Side-chain swaps in a nanobody against NapD

A histidine sits on a helix of the chaperone NapD, with aspartates and hydrophobic residues along the same helix and a strand nearby. This NapD, from the Terrabacteria group, is the target, and the binder is a nanobody (VHH) of 124 residues. All structures and binding changes here are computed, not measured.

Target sequence: MVISSLVVETMPDRTDDVARELALREGVEVHETNGHKIVVTIEADTVDDSHDIASGFIGIEGVTGINLVYANFEDDPTLAEAGTR

Starting binder: QVQLVESGGGLVQAGGSLRLSCAASRYTFSTYLMAWFRRAPGKEREFVAAISWSGGSTYYADSVKGRFTISRDHAKNTVSLQMNSLRPEDTAVYYCAISNLNFFTSRERYYHYWGQGTRVTVSA

The predicted pose of the binder on its target:
Amino acid sequence: MVISSLVVETMPDRTDDVARELALREGVEVHETNGHKIVVTIEADTVDDSHDIASGFIGIEGVTGINLVYANFEDDPTLAEAGTR
Amino acid sequence: QVQLVESGGGLVQAGGSLRLSCAASRYTFSTYLMAWFRRAPGKEREFVAAISWSGGSTYYADSVKGRFTISRDHAKNTVSLQMNSLRPEDTAVYYCAISNLNFFTSRERYYHYWGQGTRVTVSA
């Protein structure tokens, strides 16, 4: 399981609508809206699943940026067990 | 429509250098990732290097790390790839790409806009 924190940027007149649309997406929680920026988390099984969910945000009218802020990659079951140690 | 145009490809001898450039036009996102991929004859397209547009963070495939340098020019809306110590196995068509997601990925499926490519040939 991978938990990613993102900042979604929007056009000024679209922030509330974008936040509502994001909140309807499976695995997505909207935590805070500040100006034209929306803080969300994505909970997914893998990094690739997280990327697929985030890619779906591209089609939401008024989105102008999708920025990764933080992610816990250690819980991705598809990553090599040897890791980087 | 977003257009990416590569330039700077050509023929060079092993040990030589080339600098590729990619110009983007009509692109509207304020934060994004720009990257270079390459396709060698008979092979799948592979990741080479990427740069985050706003933060400037850079990422490299292991095969080119220390030899290639990716950079950007905000004023010209271009990205460049300086290729030093070239080897015959660097021979490929090099493609510029943009991901609307401002976080690193080496997976070509997450890049949304692509150039037509510029050919690089490195002779022994």
């Amino acid at each position: 399981m991978v938990i990613s924190s993102l900042v979604v940027e929007t056009m000024p007149d679209r922030t509330d609508d974008v936040a509502r649309e994001l909140a309807l997406r499976e695995g997505v929680e909207v935590h805070e809206t500040n100006g034209h920026k929306i803080v969300v988390t994505i909970e997914a099984d893998t990094v690739d699943d997280s990327h697929d969910i985030a890619s779906g945000f591209i089609g939401i009218e008024g989105v102008t940026g999708i920025n990764l802020v933080y992610a816990n990659f250690e819980d991705d079951p598809t990553l090599a067990e040897a890791g980087t140690r | 429509q977003v257009q990416l145009v590569e330039s700077g490809g050509g023929l060079v001898q092993a040990g030589g250098s080339l600098r590729l450039s990619c110009a983007a036009s009509r692109y509207t996102f304020s934060t994004y990732l720009m990257a270079w991929f390459r396709r060698a004859p008979g092979k799948e397209r592979e990741f080479v290097a990427a740069i985050s547009w706003s933060g400037g963070s850079t990422y490299y495939a292991d095969s080119v790390k220390g030899r290639f340098t990716i950079s950007r020019d905000h004023a010209k809306n271009t990205v460049s790839l300086q290729m030093n110590s070239l080897r015959p196995e660097d021979t490929a068509v090099y493609y510029c790409a943009i991901s609307n997601l401002n976080f690193f990925t080496s997976r070509e499926r997450y890049y949304h806009y692509w150039g037509q490519g510029t050919r690089v040939t490195v002779s022994a």

Residues are numbered sequentially along each chain, not by an antibody scheme. Each round makes one or two swaps in the binder's CDR loops and compares the result with the working design, the best so far. At first that is the starting binder, which cannot be placed on the target with confidence.

Round 1. Would F103Y, in CDR3, count as an affinity-maturing change? Prediction: No, modelled affinity stays about flat. The starting phenylalanine has no reliable contacts to compare, while the tyrosine rests against target H51 and L68. It keeps the aromatic ring and adds a hydroxyl, but its defined position brings no clear advantage, and the swap is not kept.

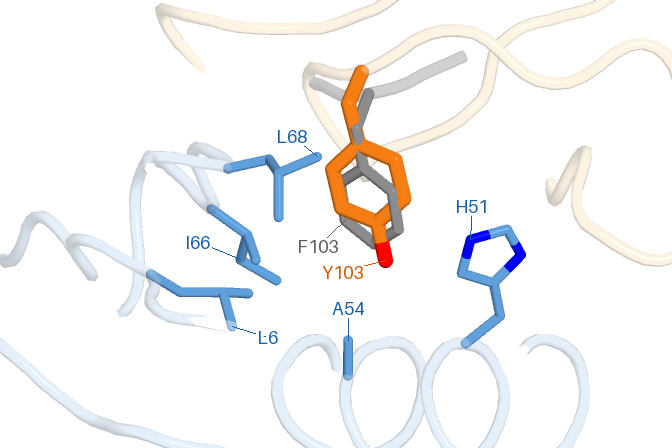
F103Y near target H51 and L68, with the old side chain in gray, the new one in orange and target residues in blue. Each close-up shows one of several predicted models, with close polar atoms joined by dashes; the description keeps to bonds found in a majority of the models.

Round 2. Does R109M, in CDR3, improve recognition of the target? Prediction: No, computed recognition worsens. Methionine keeps a long, flexible side chain but gives up arginine's positive charge. That charge may be useful against an acidic target, although neither version is placed well enough to identify a partner. The binder keeps R109.

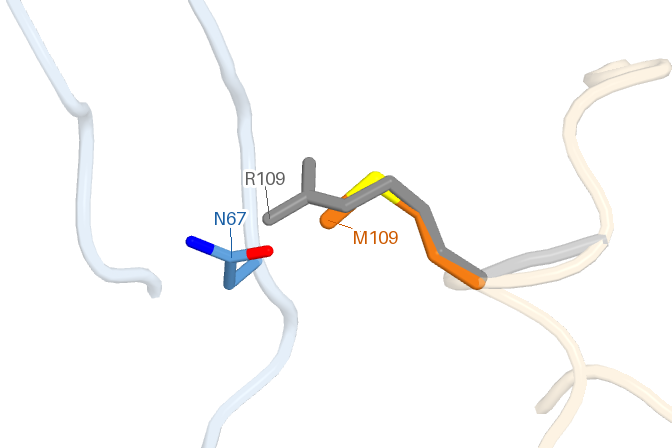
R109M near target N67, with the old binder laid onto the new pose.

Round 3. Does T31V, in CDR1, improve or worsen binding? Prediction: It is expected to worsen it. Valine has nearly the shape of threonine, with a methyl in place of the hydroxyl. A lost hydrogen bond is therefore a possible cause, but the pose is uncertain both before and after. Threonine stays.

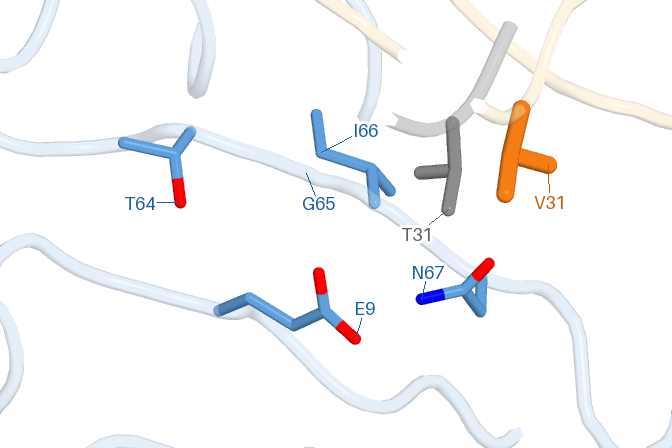
T31V with target E9, T64, G65, I66 and N67.

Round 4. Do S30R in CDR1 and N102Y in CDR3 leave affinity intact? Prediction: No, predicted affinity drops. Both swaps replace a small polar side chain with a much larger one. With no dependable pose for either design, contacts cannot explain the loss, and neither swap can be singled out. Both are discarded.

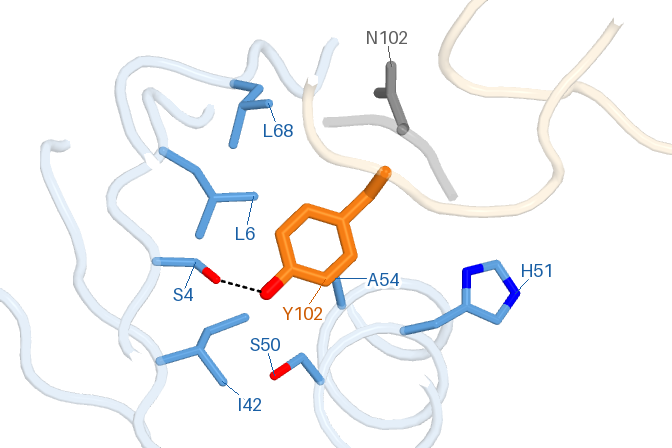
N102Y near target L6, H51, A54 and L68, with the old binder laid onto the new pose.

Round 5. Would F29K, in CDR1, mature the binder's affinity? Prediction: No, it erodes modelled affinity. A flat hydrophobic ring becomes a flexible chain with a charged tip, which is costly to bury. The position may need a nonpolar surface, though neither residue has trustworthy contacts at this stage. The binder keeps F29.

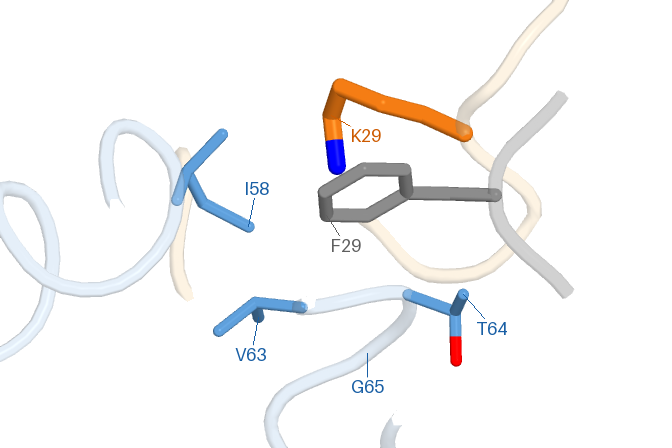
F29K beside target I58, V63, T64 and G65.

Round 6. Does R109N, in CDR3, confer better recognition of NapD? Prediction: No, recognition is predicted to worsen. Asparagine is polar, but short and neutral, and again neither design settles into a clear pose. Since methionine also loses here, arginine's charge or its long reach may be what matters. The swap is dropped.

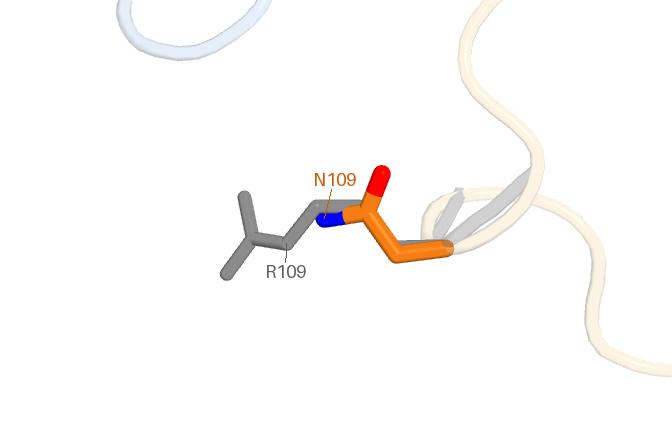
R109N with the old binder laid onto the new pose and no target residue close enough to draw.

Round 7. Is binding better or worse with L101F, in CDR3? Prediction: Computed binding is worse. The side chain remains hydrophobic but grows larger and more rigid. Its placement is as uncertain as that of the leucine it replaces, so the contacts offer no explanation. Leucine is retained.

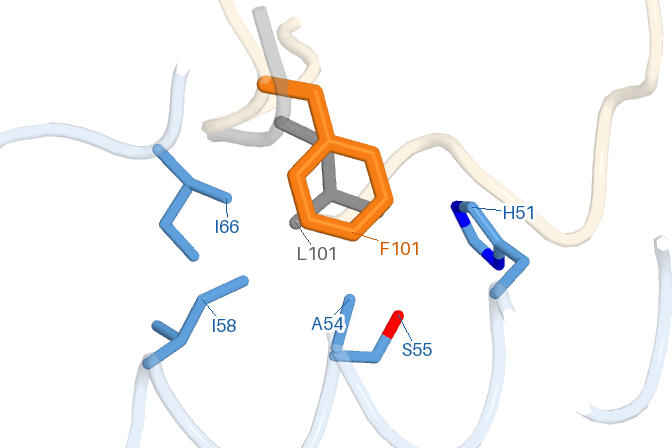
L101F among target H51, A54, S55, I58 and I66.

Round 8. Is affinity preserved with F104S and Y110N, both in CDR3? Prediction: No, expected affinity falls. Two aromatic rings give way to small polar groups, which could cost either packing surface or support for the loop. No reliable pose distinguishes these possibilities, and the effects of the two swaps cannot be separated. The starting binder remains the working design.

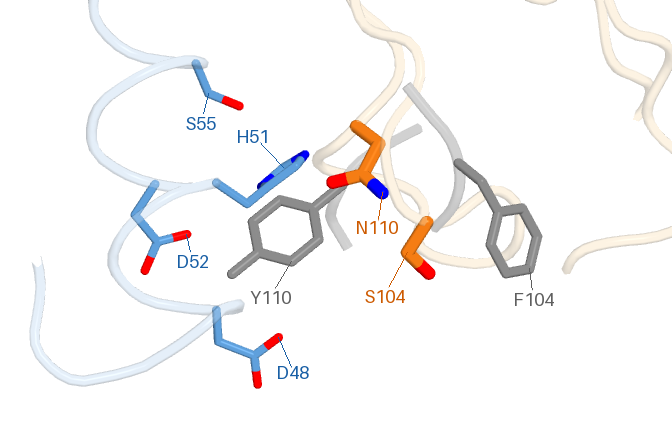
Y110N and F104S, shown with target D48, H51, D52 and S55.

Round 9. Would F103Y with Y110F, both in CDR3, be considered affinity-maturing? Prediction: Yes, the pair matures predicted affinity. Where the starting binder has no settled pose, binder Y103 now lies against target L6, H51 and L68, and binder F110 against target D48, H51 and D52. Both rings thus meet the histidine, whose flat side chain suits aromatic neighbours. Because F103Y alone is neutral, removing the hydroxyl at binder position 110 appears to matter, either by itself or in concert with Y103. Both swaps enter the working design.

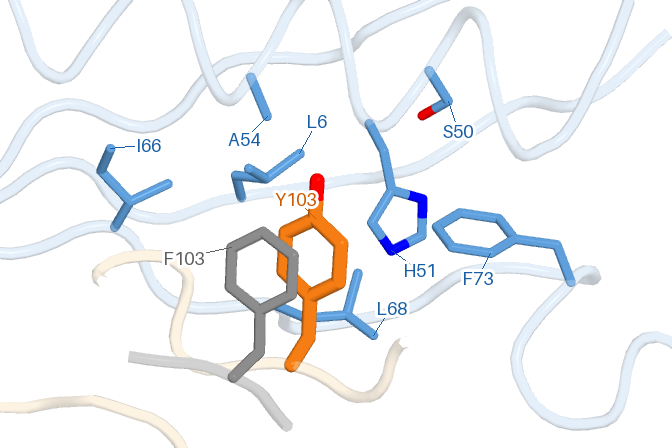
F103Y with target L6, H51, L68 and neighbouring residues.

Round 10. Does F29I, in CDR1, give improved recognition of the target? Prediction: No, modelled recognition worsens sharply. In the working design, binder F29 covers target V63, T64, G65 and I66, whereas with isoleucine the complex can no longer be placed reliably. Lysine and isoleucine both lose here, which suggests that this stretch favors a broad ring and that hydrophobicity alone is not enough. Phenylalanine stays.

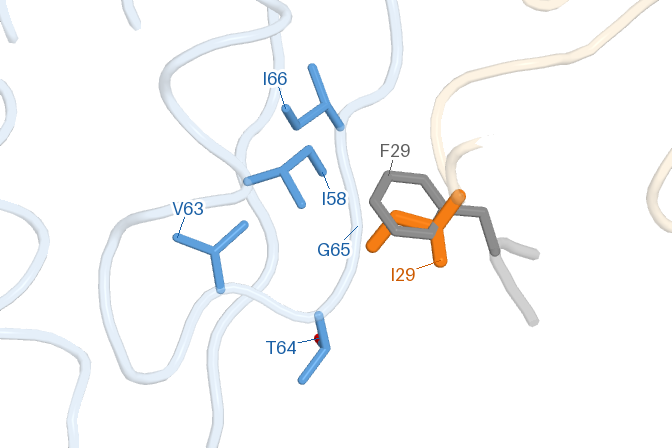
F29I beside target I58 and the stretch from V63 to I66.

Round 11. Does R107L, in CDR3, help or hurt binding? Prediction: It hurts computed binding badly. Binder R107 forms a salt bridge with target D48 on the helix. Leucine has no charge to offer that carboxylate, and the variant has no dependable pose. The charge pair probably helps anchor the loop, and arginine is kept.

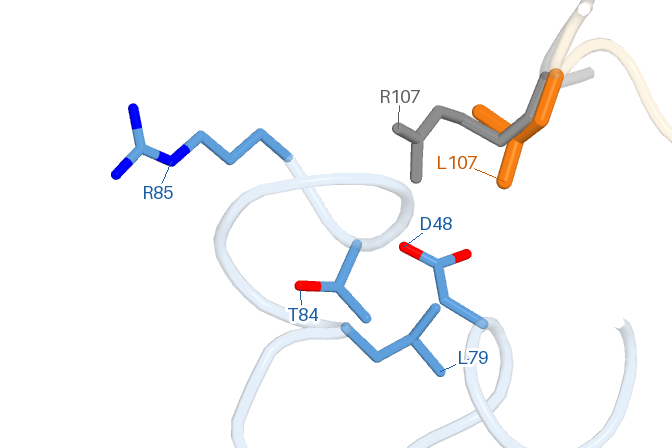
R107L with target D48, L79, T84 and R85.

Round 12. Does N100A, in CDR3, leave the binder's affinity as it is? Prediction: No, predicted affinity actually increases, and by a large margin. Asparagine and alanine both touch target I58, so the contact changes lie elsewhere. Binder L101 gains packing against target H51, binder R109 against target D48, and binder H112 forms a hydrogen bond to target S55, while binder F110 loses touch with target D52. A small nonpolar side chain plausibly suits the isoleucine and lets the loop settle along the helix. N100A is carried forward.

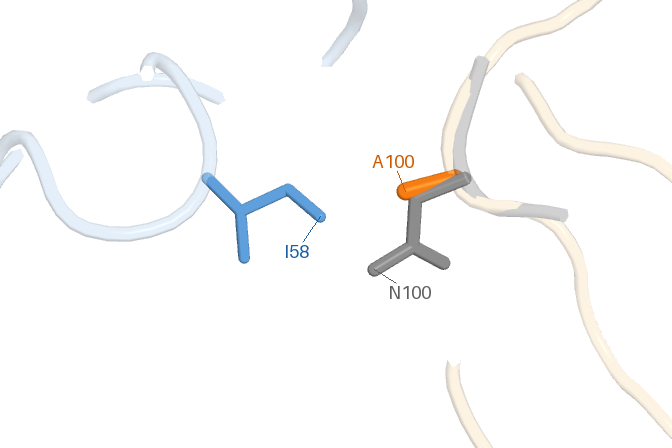
N100A next to target I58.

Round 13. Would S99H, in CDR3, qualify as an affinity-maturing swap? Prediction: Yes, modelled affinity rises. Serine makes no consistent contact with the target, and histidine only grazes target H51. So light a touch hardly explains the gain, though the larger side chain might help support the loop. S99H joins the working design.

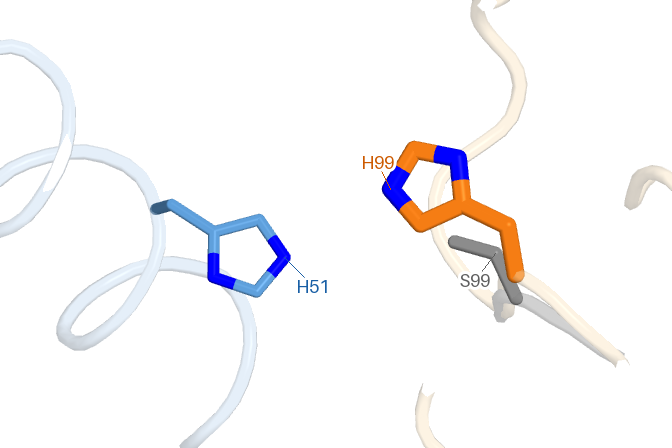
S99H next to target H51.

Round 14. Do H99D and F110Y, both in CDR3, improve recognition of NapD? Prediction: No, expected recognition is far worse. Binder D99 loses the histidine's faint contact with target H51. Binder Y110 keeps the phenylalanine's packing against target V47, D48 and H51 and its backbone hydrogen bond to H51, and adds a hydrogen bond to D48. Elsewhere, binder N102 loses its backbone pairing with target I66 and its packing against target N67. An added negative charge near an acidic helix, or the restored hydroxyl, might shift the loop, but this round isolates neither. Both swaps are rejected.

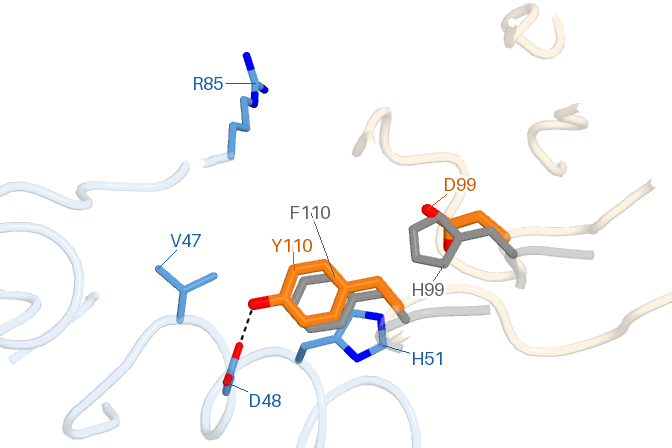
F110Y and H99D, shown with target V47, D48, H51 and R85.

Round 15. Does L101F, in CDR3, improve or worsen binding in the present working design? Prediction: It greatly worsens computed binding. Binder L101 nestles against target H51, A54 and I66. Phenylalanine keeps those partners and also reaches target S55 and I58, while binder N102 gains a hydrogen bond to the backbone of target L68. These added contacts do not account for the loss. Taken with round 7, the result suggests that the ring is too bulky or rigid for this spot between helix and strand. Leucine stays.

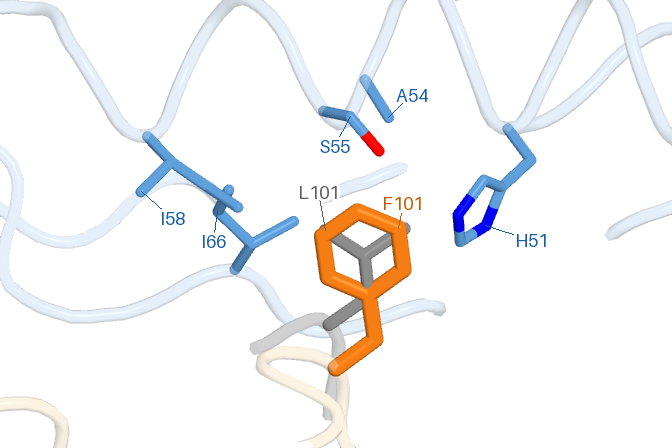
L101F with target H51, A54, S55, I58 and I66.

Round 16. Do T105I and R109I, both in CDR3, leave affinity intact? Prediction: No, modelled affinity drops steeply. Binder T105 only brushes target R85, but binder R109 lies against target D48 and forms salt bridges with both D48 and D52. Neither isoleucine keeps a steady contact, and a new hydrogen bond from binder H99 to target H51 does not compensate. The lost salt bridges are a plausible cause, in line with rounds 2 and 6, although T105I may contribute. Neither swap is kept.

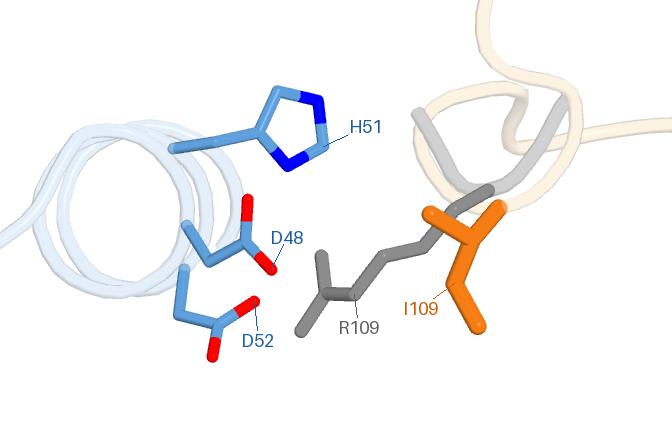
R109I near target D48, H51 and D52.

Round 17. Would H112D, in CDR3, be an affinity-maturing change? Prediction: No, it erodes predicted affinity. Histidine and aspartate both form a hydrogen bond to target S55 and touch target I58, so the contacts alone do not explain the difference. A carboxylate may be poorly suited to lying beside an isoleucine on an already acidic helix. The binder keeps H112.

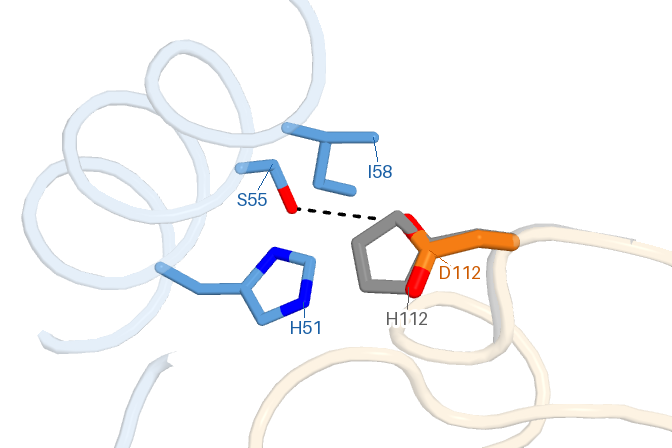
H112D beside target H51, S55 and I58.

Round 18. Does F110S, in CDR3, confer improved recognition of the target? Prediction: No, computed recognition worsens. Serine retains the backbone hydrogen bond to target H51 and still touches that residue, but the ring's packing against target V47 and D48 disappears. The backbone bond evidently survives without a ring, so the loss probably reflects reduced coverage of the helix. Phenylalanine is retained.

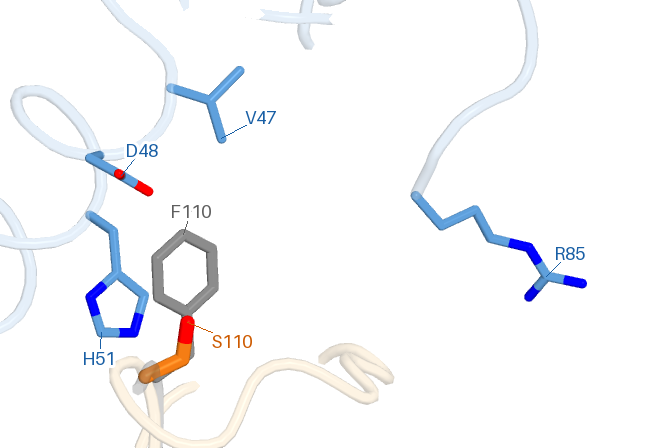
F110S with target V47, D48, H51 and R85.

The best design overall is the working design from round 13, carrying S99H, N100A, F103Y and Y110F. It is predicted to bind far better than the starting binder, and its interface is modelled with confidence.

Final binder: QVQLVESGGGLVQAGGSLRLSCAASRYTFSTYLMAWFRRAPGKEREFVAAISWSGGSTYYADSVKGRFTISRDHAKNTVSLQMNSLRPEDTAVYYCAIHALNYFTSRERFYHYWGQGTRVTVSA

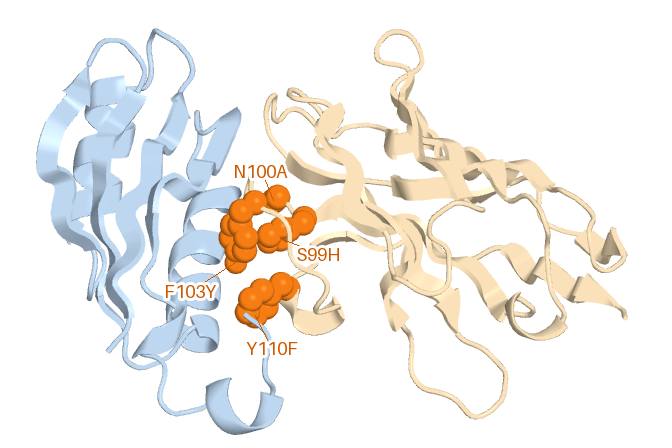
The whole final complex, with the target in pale blue, the binder in pale orange and the side chains that differ from the start as orange spheres.

What does NapD want from a binder? Along the target helix, the predictions favor positive charge facing the aspartates: binder R107 pairs with target D48, and binder R109 with both D48 and D52. Around target H51 they favor hydrophobic side chains of the appropriate size, with leucine at binder position 101 and phenylalanine at 110. The gain from that phenylalanine is seen in company with binder Y103, which rests on target L68 in the final complex. They also favor histidine at binder position 99, a small alanine at 100 against target I58, and histidine at 112, which bonds to target S55.

Along the target strand, the predictions favor an aromatic ring at binder position 29, covering target V63 through I66 and reaching I58. Small polar residues supply the hydrogen bonds there: binder S30 and N102 pair backbone to backbone with target T64 and I66 respectively, and binder T31 and N102 bond to target N67. Of these three binder positions, only 31 is tested alone.

The predictions argue against replacing either arginine with a neutral residue, removing the rings at binder positions 29 and 110, or trading the hydroxyl at 31 for a methyl. They also disfavor aspartate at 112 and possibly at 99, and phenylalanine at 101, even though it touches more of the target than leucine does.